# Side-chain recognition between an antibody Fv and a Big-1 domain protein

The target is a Big-1 domain-containing protein from Caldilineaceae.

Target sequence: MERVNEQSTAYVTATFRDKTGTAATPTAISYRIDDVATGQEIRDDTAITPAASTVEITLTPADNAMVSATRPIEVHALTVTATYGDADAVRGVYLFEVANLMAVA

Starting heavy (HC) and light (LC) chains, each numbered sequentially: VH: EVQLVESGGGLVQPGGSLRLSCATSGYTFSDYAMHWMRQAPGKGLEWVAGIDPDDGSTSYADSVKGRFTISVDKSKNTLYLQMNSLRAEDTAVYYCARSVNFFSPNYPGPFDVWGQGTLVTVSS VL: DIQMTQSPSSLSASVGDRVTITCRASQDIRVTVNWYQQKPGKAPKLLIYYARFLESGVPSRFSGSGSGTDYTLTISSLQPEDFATYYCQQSYSTTYTFGAGTKVEIK

Folding the sequences together gives this model.
């Protein structure tokens, strides 16, 4: 379980493989961040350039800002989308918890 | 095309044993955890067992713990369920399914692909 | 184990109706709920994962919502192919559990 403190910086590594399990480089990679409970957008689709078979995504303090002033923990979704030279897109959703520093005892 | 095909179902007496197989193709086997679900006639879905093909860790529903063993053969991309000490309440269609392995360990992915199922009948 | 209480157990509806199915967990499951459709004689099909995310190829008339213990599947305008049984399932714990199902029938 990944948990980050609100308004902190976090790093996520994404790895891409073909159907044989061999490292594969997408032609394009993007990500977005949303609060799952409310559906509220935190970050709209953001391209990662250059594309690579392994990328590090930096979650900024703004990316880890809580939507709720009162909930002790929120679940945010990092959605990563990769395309491979045609109309095919592969989507992965990674859930992580964002903790309110005042509410974490 | 991702395919999961169950086999090995049949009629067995109470106390008997049966081994189910799930042959998989069209994807990287080690990227996904594998599971067995079952559905008794006219009833809902029940998760039975799961295995991570990378490290071999397993989990079981309480109703089958000690009687059923889940396993994989990575060289054949095949999932197994060994069912021992079978009871009438084990009568069901058994489905294999996969879930994405690289989600957080605390938030496993959904069962995104299912096989067609194989019927097990435990009756005297 | 986490109990998943699904309601209603069945409903009758007409094509074009808005259909709402609910699922309540016995504890906070942190939005780790998935929804499946099953037609007679067929394997379940994933519709929605992590409460809100639509599986590829699933029509946009399906949507999910909820948080904490309470979750909802909505079909905005029921189609003939949507008459089926729907299941919620939690993946918060490694001992996964399903709701008992909601059968959607022709009125």

All structures and outcomes here are computed, and none has been tested by experiment.

## 1. HC Tyr107Phe and LC Arg30His

HC Tyr107, in CDR-H3, rests against target Leu95 and hydrogen-bonds to Glu97. LC Arg30, in CDR-L1, forms a salt bridge with the same glutamate and touches Val75, near the like-charged Arg3. The variant ranks far worse than the starting design, which remains the current lead. No reliable binding mode emerges. Weakening both polar links to Glu97 at once may be responsible.

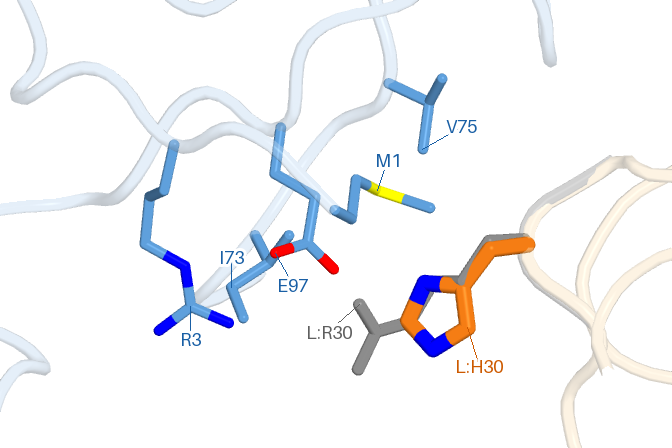
LC Arg30His near Met1, Arg3, Val75 and Glu97, with the old side chain gray, the new one orange and target residues blue. In every panel, a dashed line is a polar contact in that particular model; a bond that most other predictions lack is treated as absent in the text.

## 2. HC Asp31Asn and HC Ser99Ala

HC Asp31, in CDR-H1, makes a salt bridge with target Arg17, while HC Ser99, in CDR-H3, has no consistent partner. The pair is predicted to be helpful and enters the current lead. Asn31 only grazes Arg17 and Gly21, and Ala99 stays off the target. The salt bridge appears dispensable, but these contacts do not explain the gain.

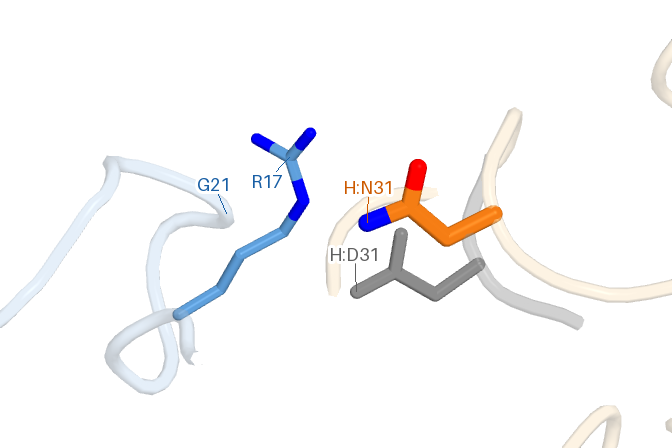
HC Asp31Asn with target Arg17 and Gly21.

## 3. HC Phe102Ile and LC Arg30Lys

HC Phe102, in CDR-H3, lies against target Gly92. LC Arg30 touches Met1 and Val75 and pairs with Glu97. This variant ranks better, and both mutations are carried forward.

Ile102 contacts Phe16 and makes a backbone-to-backbone hydrogen bond with Thr15. Lys30 keeps the salt bridge and the Met1 contact, still close to Arg3. HC Thr28 and Asn31 gain hydrogen bonds to Asp88 and Tyr84 respectively, and HC Ser30 meets Arg17, although LC Tyr49 leaves Val93. Better seating of the heavy-chain loops could explain the gain, which cannot be assigned to either mutation.

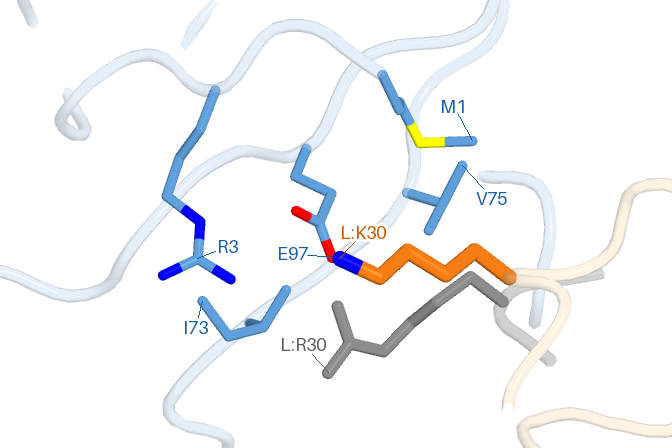
LC Arg30Lys with target Met1, Arg3, Val75 and Glu97.

## 4. LC Thr32Trp and LC Arg52Lys

LC Thr32, in CDR-L1, brushes target Met1 and Leu95. LC Arg52, in CDR-L2, lies along Val36 and Gly39 and hydrogen-bonds to the Val36 backbone. The combination is predicted to be very harmful and is dropped. The complex cannot be modelled with confidence. Tryptophan may be too bulky here, or lysine may be a poor substitute for arginine's flat, hydrogen-bonding guanidinium group.

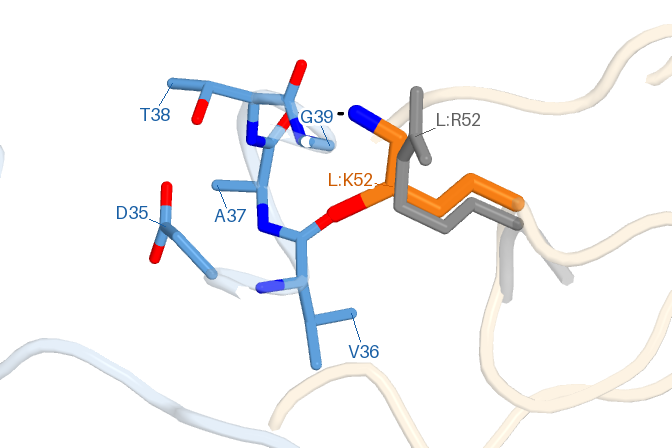
LC Arg52Lys beside the target loop containing Val36 and Gly39.

## 5. LC Val31Lys

LC Val31, in CDR-L1, sits against target Val36 and Val75. With lysine in its place, the design ranks far worse than the current lead. Lys31 finds no lasting partner. A long, charged side chain probably suits this nonpolar patch poorly, since it would have to shed water without gaining a countercharge.

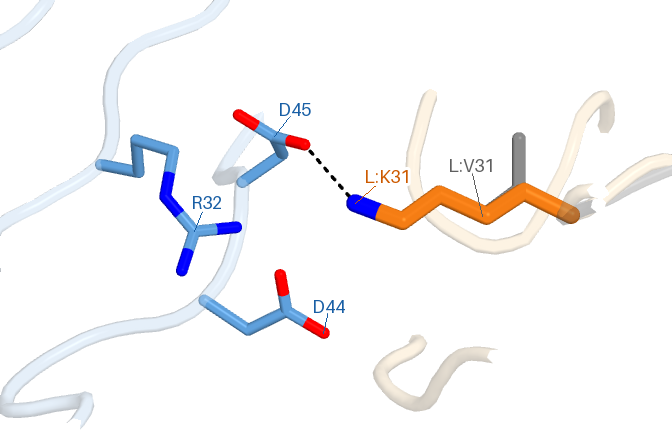
LC Val31Lys with target Arg32, Asp44 and Asp45, the old binder superimposed on the new pose.

## 6. HC Ile102Phe and LC Tyr49Val

HC Ile102 holds target Thr15 through its backbone and touches Phe16, while the framework residue LC Tyr49 hydrogen-bonds to Arg91. The variant ranks far worse and is set aside.

The restored Phe102 keeps the Thr15 bond and spreads over Ala14, Phe16, Val80 and Val90 through Gly92, and LC Arg52 gains Thr38. Val49, however, no longer engages the target. Losing the tyrosine is a plausible cause, though it is not isolated. Broader contact at one position does not guarantee a better interface.

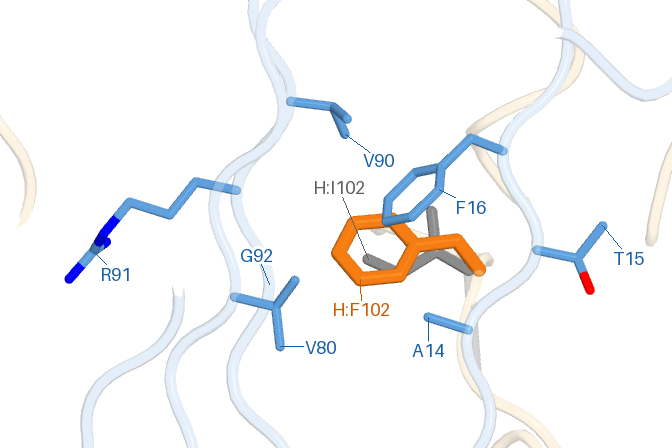
HC Ile102Phe among target Ala14, Thr15, Phe16, Val80 and Val90 through Gly92.

## 7. HC Tyr27Phe, HC Phe103Ile and LC Arg52Ala

HC Tyr27, in CDR-H1, just reaches target Asp88. HC Phe103, in CDR-H3, fills a largely nonpolar site formed by Val12, Ala14, Val80, Gly92, Val93 and Tyr94, and LC Arg52 holds the Val36 loop. Together the mutations are predicted to be severely harmful, and none is kept. The binder has no dependable placement, probably because two well-engaged side chains are shortened at once.

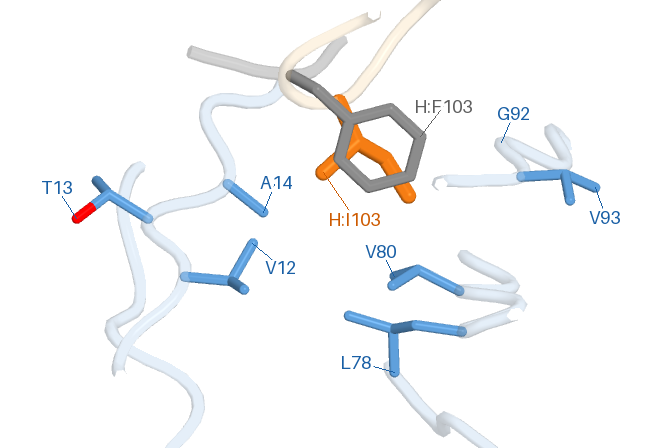
HC Phe103Ile with target Val12, Ala14, Val80, Gly92 and Val93.

## 8. HC Tyr32Ile

HC Tyr32, in CDR-H1, makes only glancing contact with target Ala89 and Val90. The isoleucine variant ranks worse, so tyrosine stays.

Ile32 does not engage the target, and its neighbours rearrange. HC Phe29 gains Tyr84 and Val90, and HC Ser30 trades packing against Arg17 for a backbone hydrogen bond with it. HC Asn31 loses its bond to Tyr84, and HC Val100 leaves Arg91. The tyrosine may matter chiefly by supporting the surrounding loops.

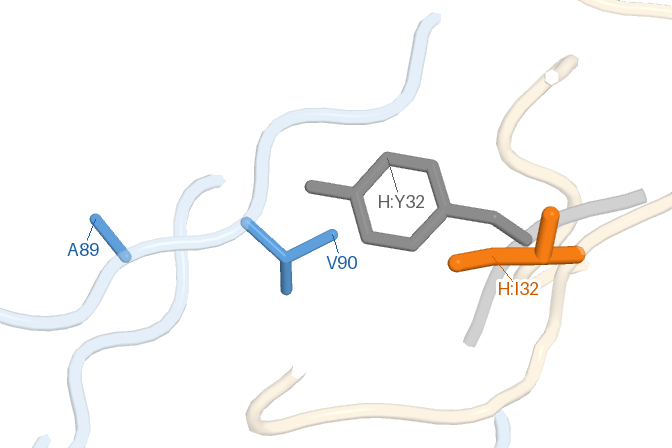
HC Tyr32Ile near target Ala89 and Val90.

## 9. HC Phe103Tyr

HC Phe103 occupies the site between the target strands bearing Val12, Val80 and Val93. Adding a hydroxyl to its ring is predicted to be very harmful, and the current lead stands. Tyr103 retains only Ala14 and Gly92, while HC Asp54 loses Arg17 and HC Val100 loses Val90. The site probably offers neither room nor a polar partner for the hydroxyl, so the ring cannot settle as before.

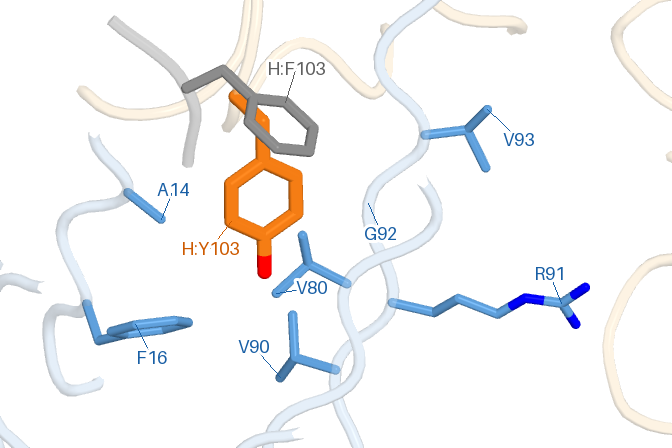
HC Phe103Tyr with target Ala14, Phe16, Val80, Gly92 and Val93.

## 10. HC Asn31Tyr, HC Pro105Arg and HC Tyr107Asp

HC Asn31 touches target Arg17 and hydrogen-bonds to its backbone and to Tyr84. In CDR-H3, HC Pro105 skims Tyr94, and HC Tyr107 now covers Tyr94 and Leu95. The variant ranks far worse and is discarded.

Tyr31 still touches Arg17 but makes neither hydrogen bond, Arg105 finds no partner, and Asp107 only grazes Tyr94 and Leu95. HC Thr28 loses Asp88, HC Ile102 moves from Phe16 to Gly92, and LC Tyr49 regains Val93. The lost hydrogen bonds and the replacement of a ring by a charge on a hydrophobic surface may both contribute.

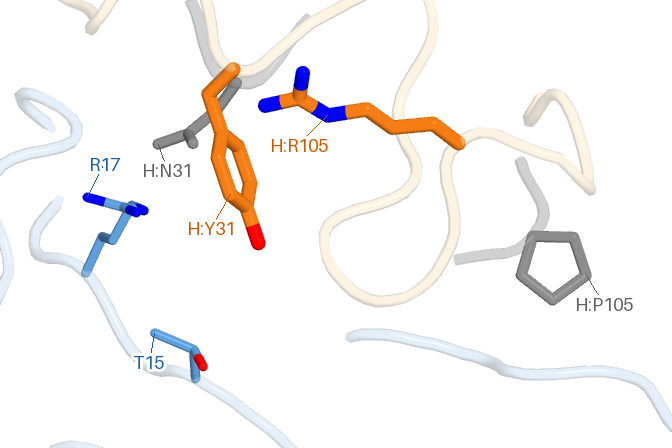
HC Asn31Tyr and Pro105Arg with target Thr15 and Arg17, the old binder superimposed on the new pose.

## 11. HC Pro105Ile, LC Tyr50Gly and LC Arg52Trp

HC Pro105 lightly touches target Tyr94. In CDR-L2, LC Tyr50 lies over Val93 and Leu95, and LC Arg52 grips the Val36 loop. The set is predicted to be strongly harmful and goes no further. No credible complex results. Glycine removes an aromatic contact, and tryptophan is unlikely to mimic arginine, so the CDR-L2 changes are likely suspects.

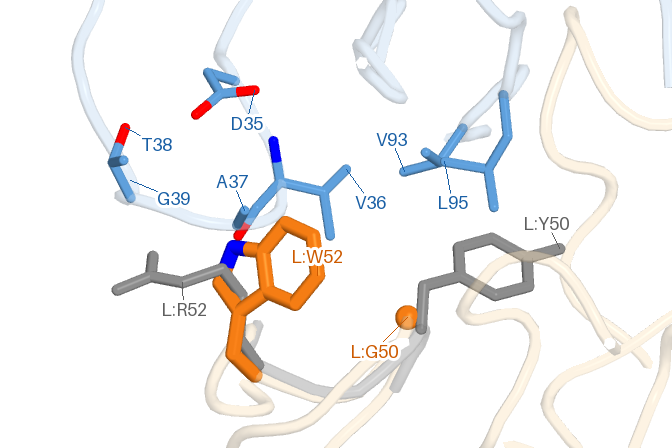
LC Arg52Trp and Tyr50Gly with target Val36, Gly39, Val93 and Leu95, the variant superimposed on the earlier design's pose.

## 12. HC Pro105Gly

Here HC Pro105, with its marginal contact to target Tyr94, is changed alone. The mutation is predicted to be harmless but offers no advantage, so proline stays. Gly105 makes no regular contact, and HC Tyr107 picks up Met1. The loop apparently does not depend on proline's rigidity.

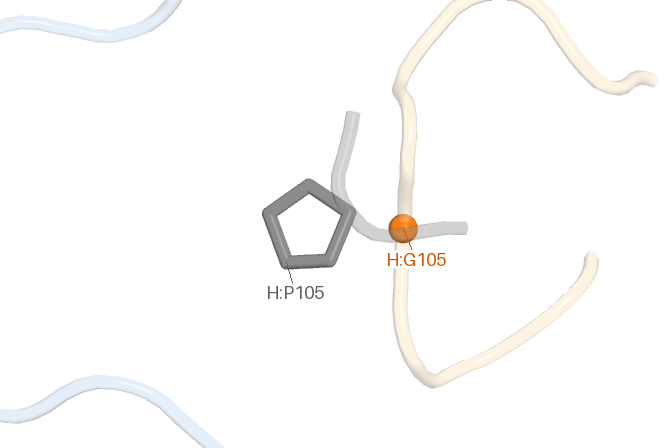
HC Pro105Gly, with no target residue close enough to be drawn.

## 13. LC Lys30His and LC Phe53Val

LC Lys30 touches target Met1 and forms the salt bridge with Glu97. LC Phe53, in CDR-L2, rests on Val36 and Ala77. This variant ranks worse, and the current lead is unchanged.

His30 makes a hydrogen bond to Glu97 in place of the salt bridge, and Val53 falls short of the target. LC Tyr49 exchanges Arg91 for Val93, and LC Arg52 exchanges Gly39 for Ala37. Both the weaker charge pairing and the missing ring could be costly.

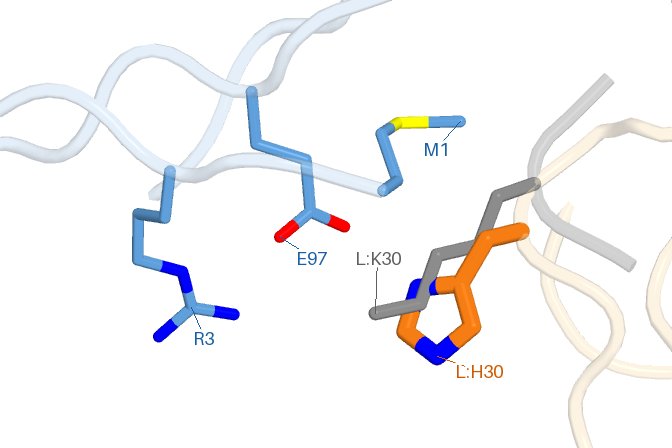
LC Lys30His with target Met1, Arg3 and Glu97.

## 14. HC Pro105Lys

Lysine replaces HC Pro105 at the fringe of target Tyr94. The variant ranks about level with the current lead and is not adopted. Lys105 forms a salt bridge with Glu2, but an ion pair at the rim may do little more than replace interactions with water. As with glycine, the position seems tolerant.

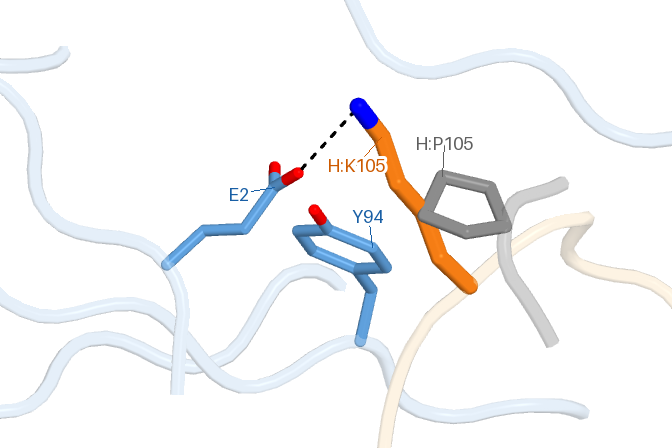
HC Pro105Lys with target Glu2 and Tyr94.

## 15. HC Tyr107Phe

HC Tyr107 lies against target Tyr94 and Leu95, without its original hydrogen bond to Glu97. Removing the hydroxyl is predicted to be helpful, and Phe107 joins the current lead. The ring keeps both contacts, so the benefit may come from shedding a polar group that lacks a target partner. The same mutation was part of variant 1, but there the hydroxyl had a partner and LC Arg30 changed too.

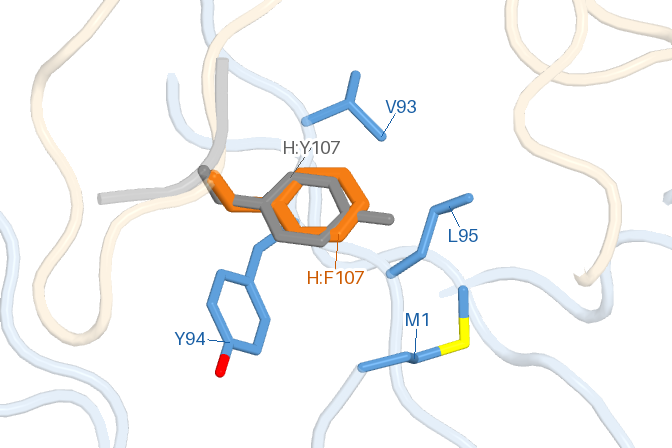
HC Tyr107Phe with target Met1, Val93, Tyr94 and Leu95.

## 16. HC Thr28Gln, HC Ile102Asn and HC Ser104Leu

HC Thr28, in CDR-H1, now only brushes target Arg17, Tyr84 and Asp88. In CDR-H3, HC Ile102 and Ser104 make backbone hydrogen bonds with Thr15 and Thr13 respectively, and Ile102 also touches Phe16. The variant ranks far worse and is not retained.

Gln28 bonds to the Lys19 backbone and touches Tyr84 and Val90, but Asn102 disengages. Leu104 enters the site that held HC Phe103, which loses Val12 and takes over the Thr15 bond. HC Asn101 gains Val93, while HC Asn31 and Val100 lose packing against Arg17 and Arg91. CDR-H3 appears to slip by one residue into a less favorable register.

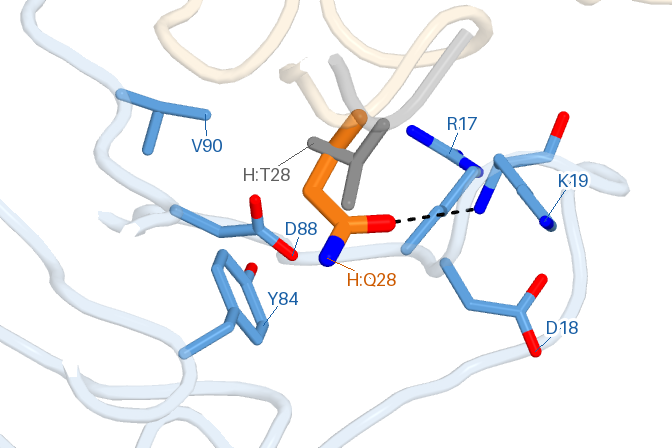
HC Thr28Gln with target Arg17, Lys19, Tyr84, Asp88 and Val90.

## 17. HC Gly26Ala, LC Val31Ala and LC Ala51Thr

HC Gly26, in CDR-H1, and LC Ala51, in CDR-L2, have no consistent target contacts, while LC Val31 touches Val36 and Val75. The variant ranks better and becomes the current lead. Ala26 stays off the target, Ala31 lightly meets Val36, Val75 and Leu95, and Thr51 now presses against Val36. Shrinking one side chain while enlarging another may improve the fit around Val36, though no mutation can be credited alone.

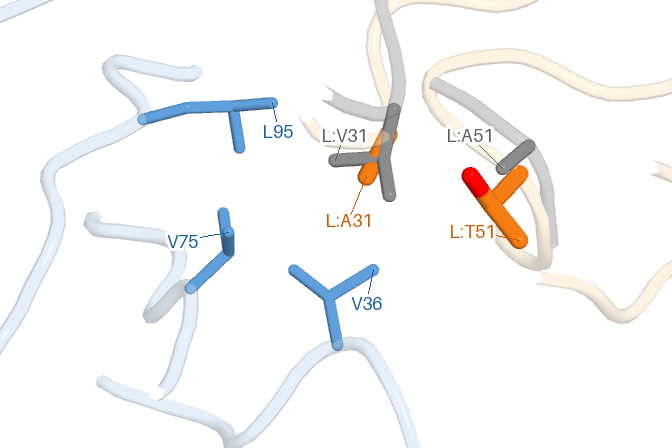
LC Val31Ala and Ala51Thr with target Val36, Val75 and Leu95.

## The resulting design and what the target prefers

Variant 17 is the best overall, ranking far better than the start with a confidently predicted interface. It carries HC Gly26Ala, Asp31Asn, Ser99Ala, Phe102Ile and Tyr107Phe, and LC Arg30Lys, Val31Ala and Ala51Thr.

Final sequences: VH: EVQLVESGGGLVQPGGSLRLSCATSAYTFSNYAMHWMRQAPGKGLEWVAGIDPDDGSTSYADSVKGRFTISVDKSKNTLYLQMNSLRAEDTAVYYCARAVNIFSPNFPGPFDVWGQGTLVTVSS VL: DIQMTQSPSSLSASVGDRVTITCRASQDIKATVNWYQQKPGKAPKLLIYYTRFLESGVPSRFSGSGSGTDYTLTISSLQPEDFATYYCQQSYSTTYTFGAGTKVEIK

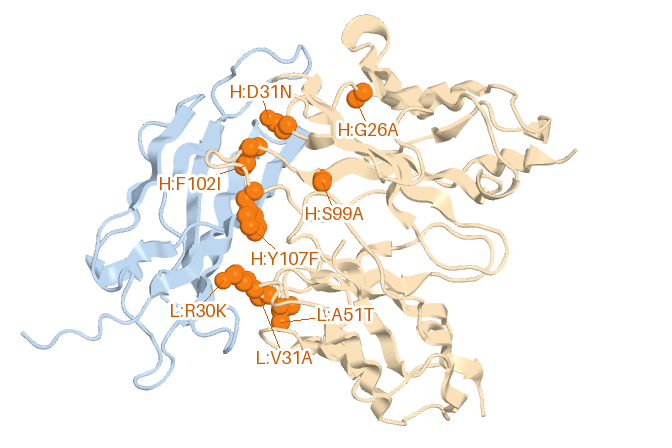
The whole final complex, with the target pale blue, the binder pale orange and side chains that differ from the start as orange spheres.

The predictions favor a CDR-H3 that pairs with the backbone of target Thr13 and Thr15 through HC Ser104 and Ile102. Phenylalanine is preferred at HC 103, in the site around Val12, Ala14 and Val80, and at HC 107, over Tyr94 and Leu95. Beside this core, HC Asn31 hydrogen-bonds to the Arg17 backbone, HC Asp54 pairs with its charge, and HC Tyr32 seems to lend support. HC 105 tolerates proline, glycine or lysine.

In the light chain, the favored designs keep a positive charge at LC 30 for Glu97 and a small nonpolar residue at LC 31. They place aromatic rings at LC 49, 50 and 53 over Val93, Leu95 and Val36, with LC Thr51 and Arg52 against the Val36 loop. Evidence for most of these comes from combined mutations.

The clearest things to avoid are a hydroxyl on the HC 103 ring, lysine at LC 31 and isoleucine at HC 32. Less certainly, the predictions also disfavor a charge at HC 107, replacing LC Arg52, trimming the light-chain aromatics, and mutations that shift the register of CDR-H3.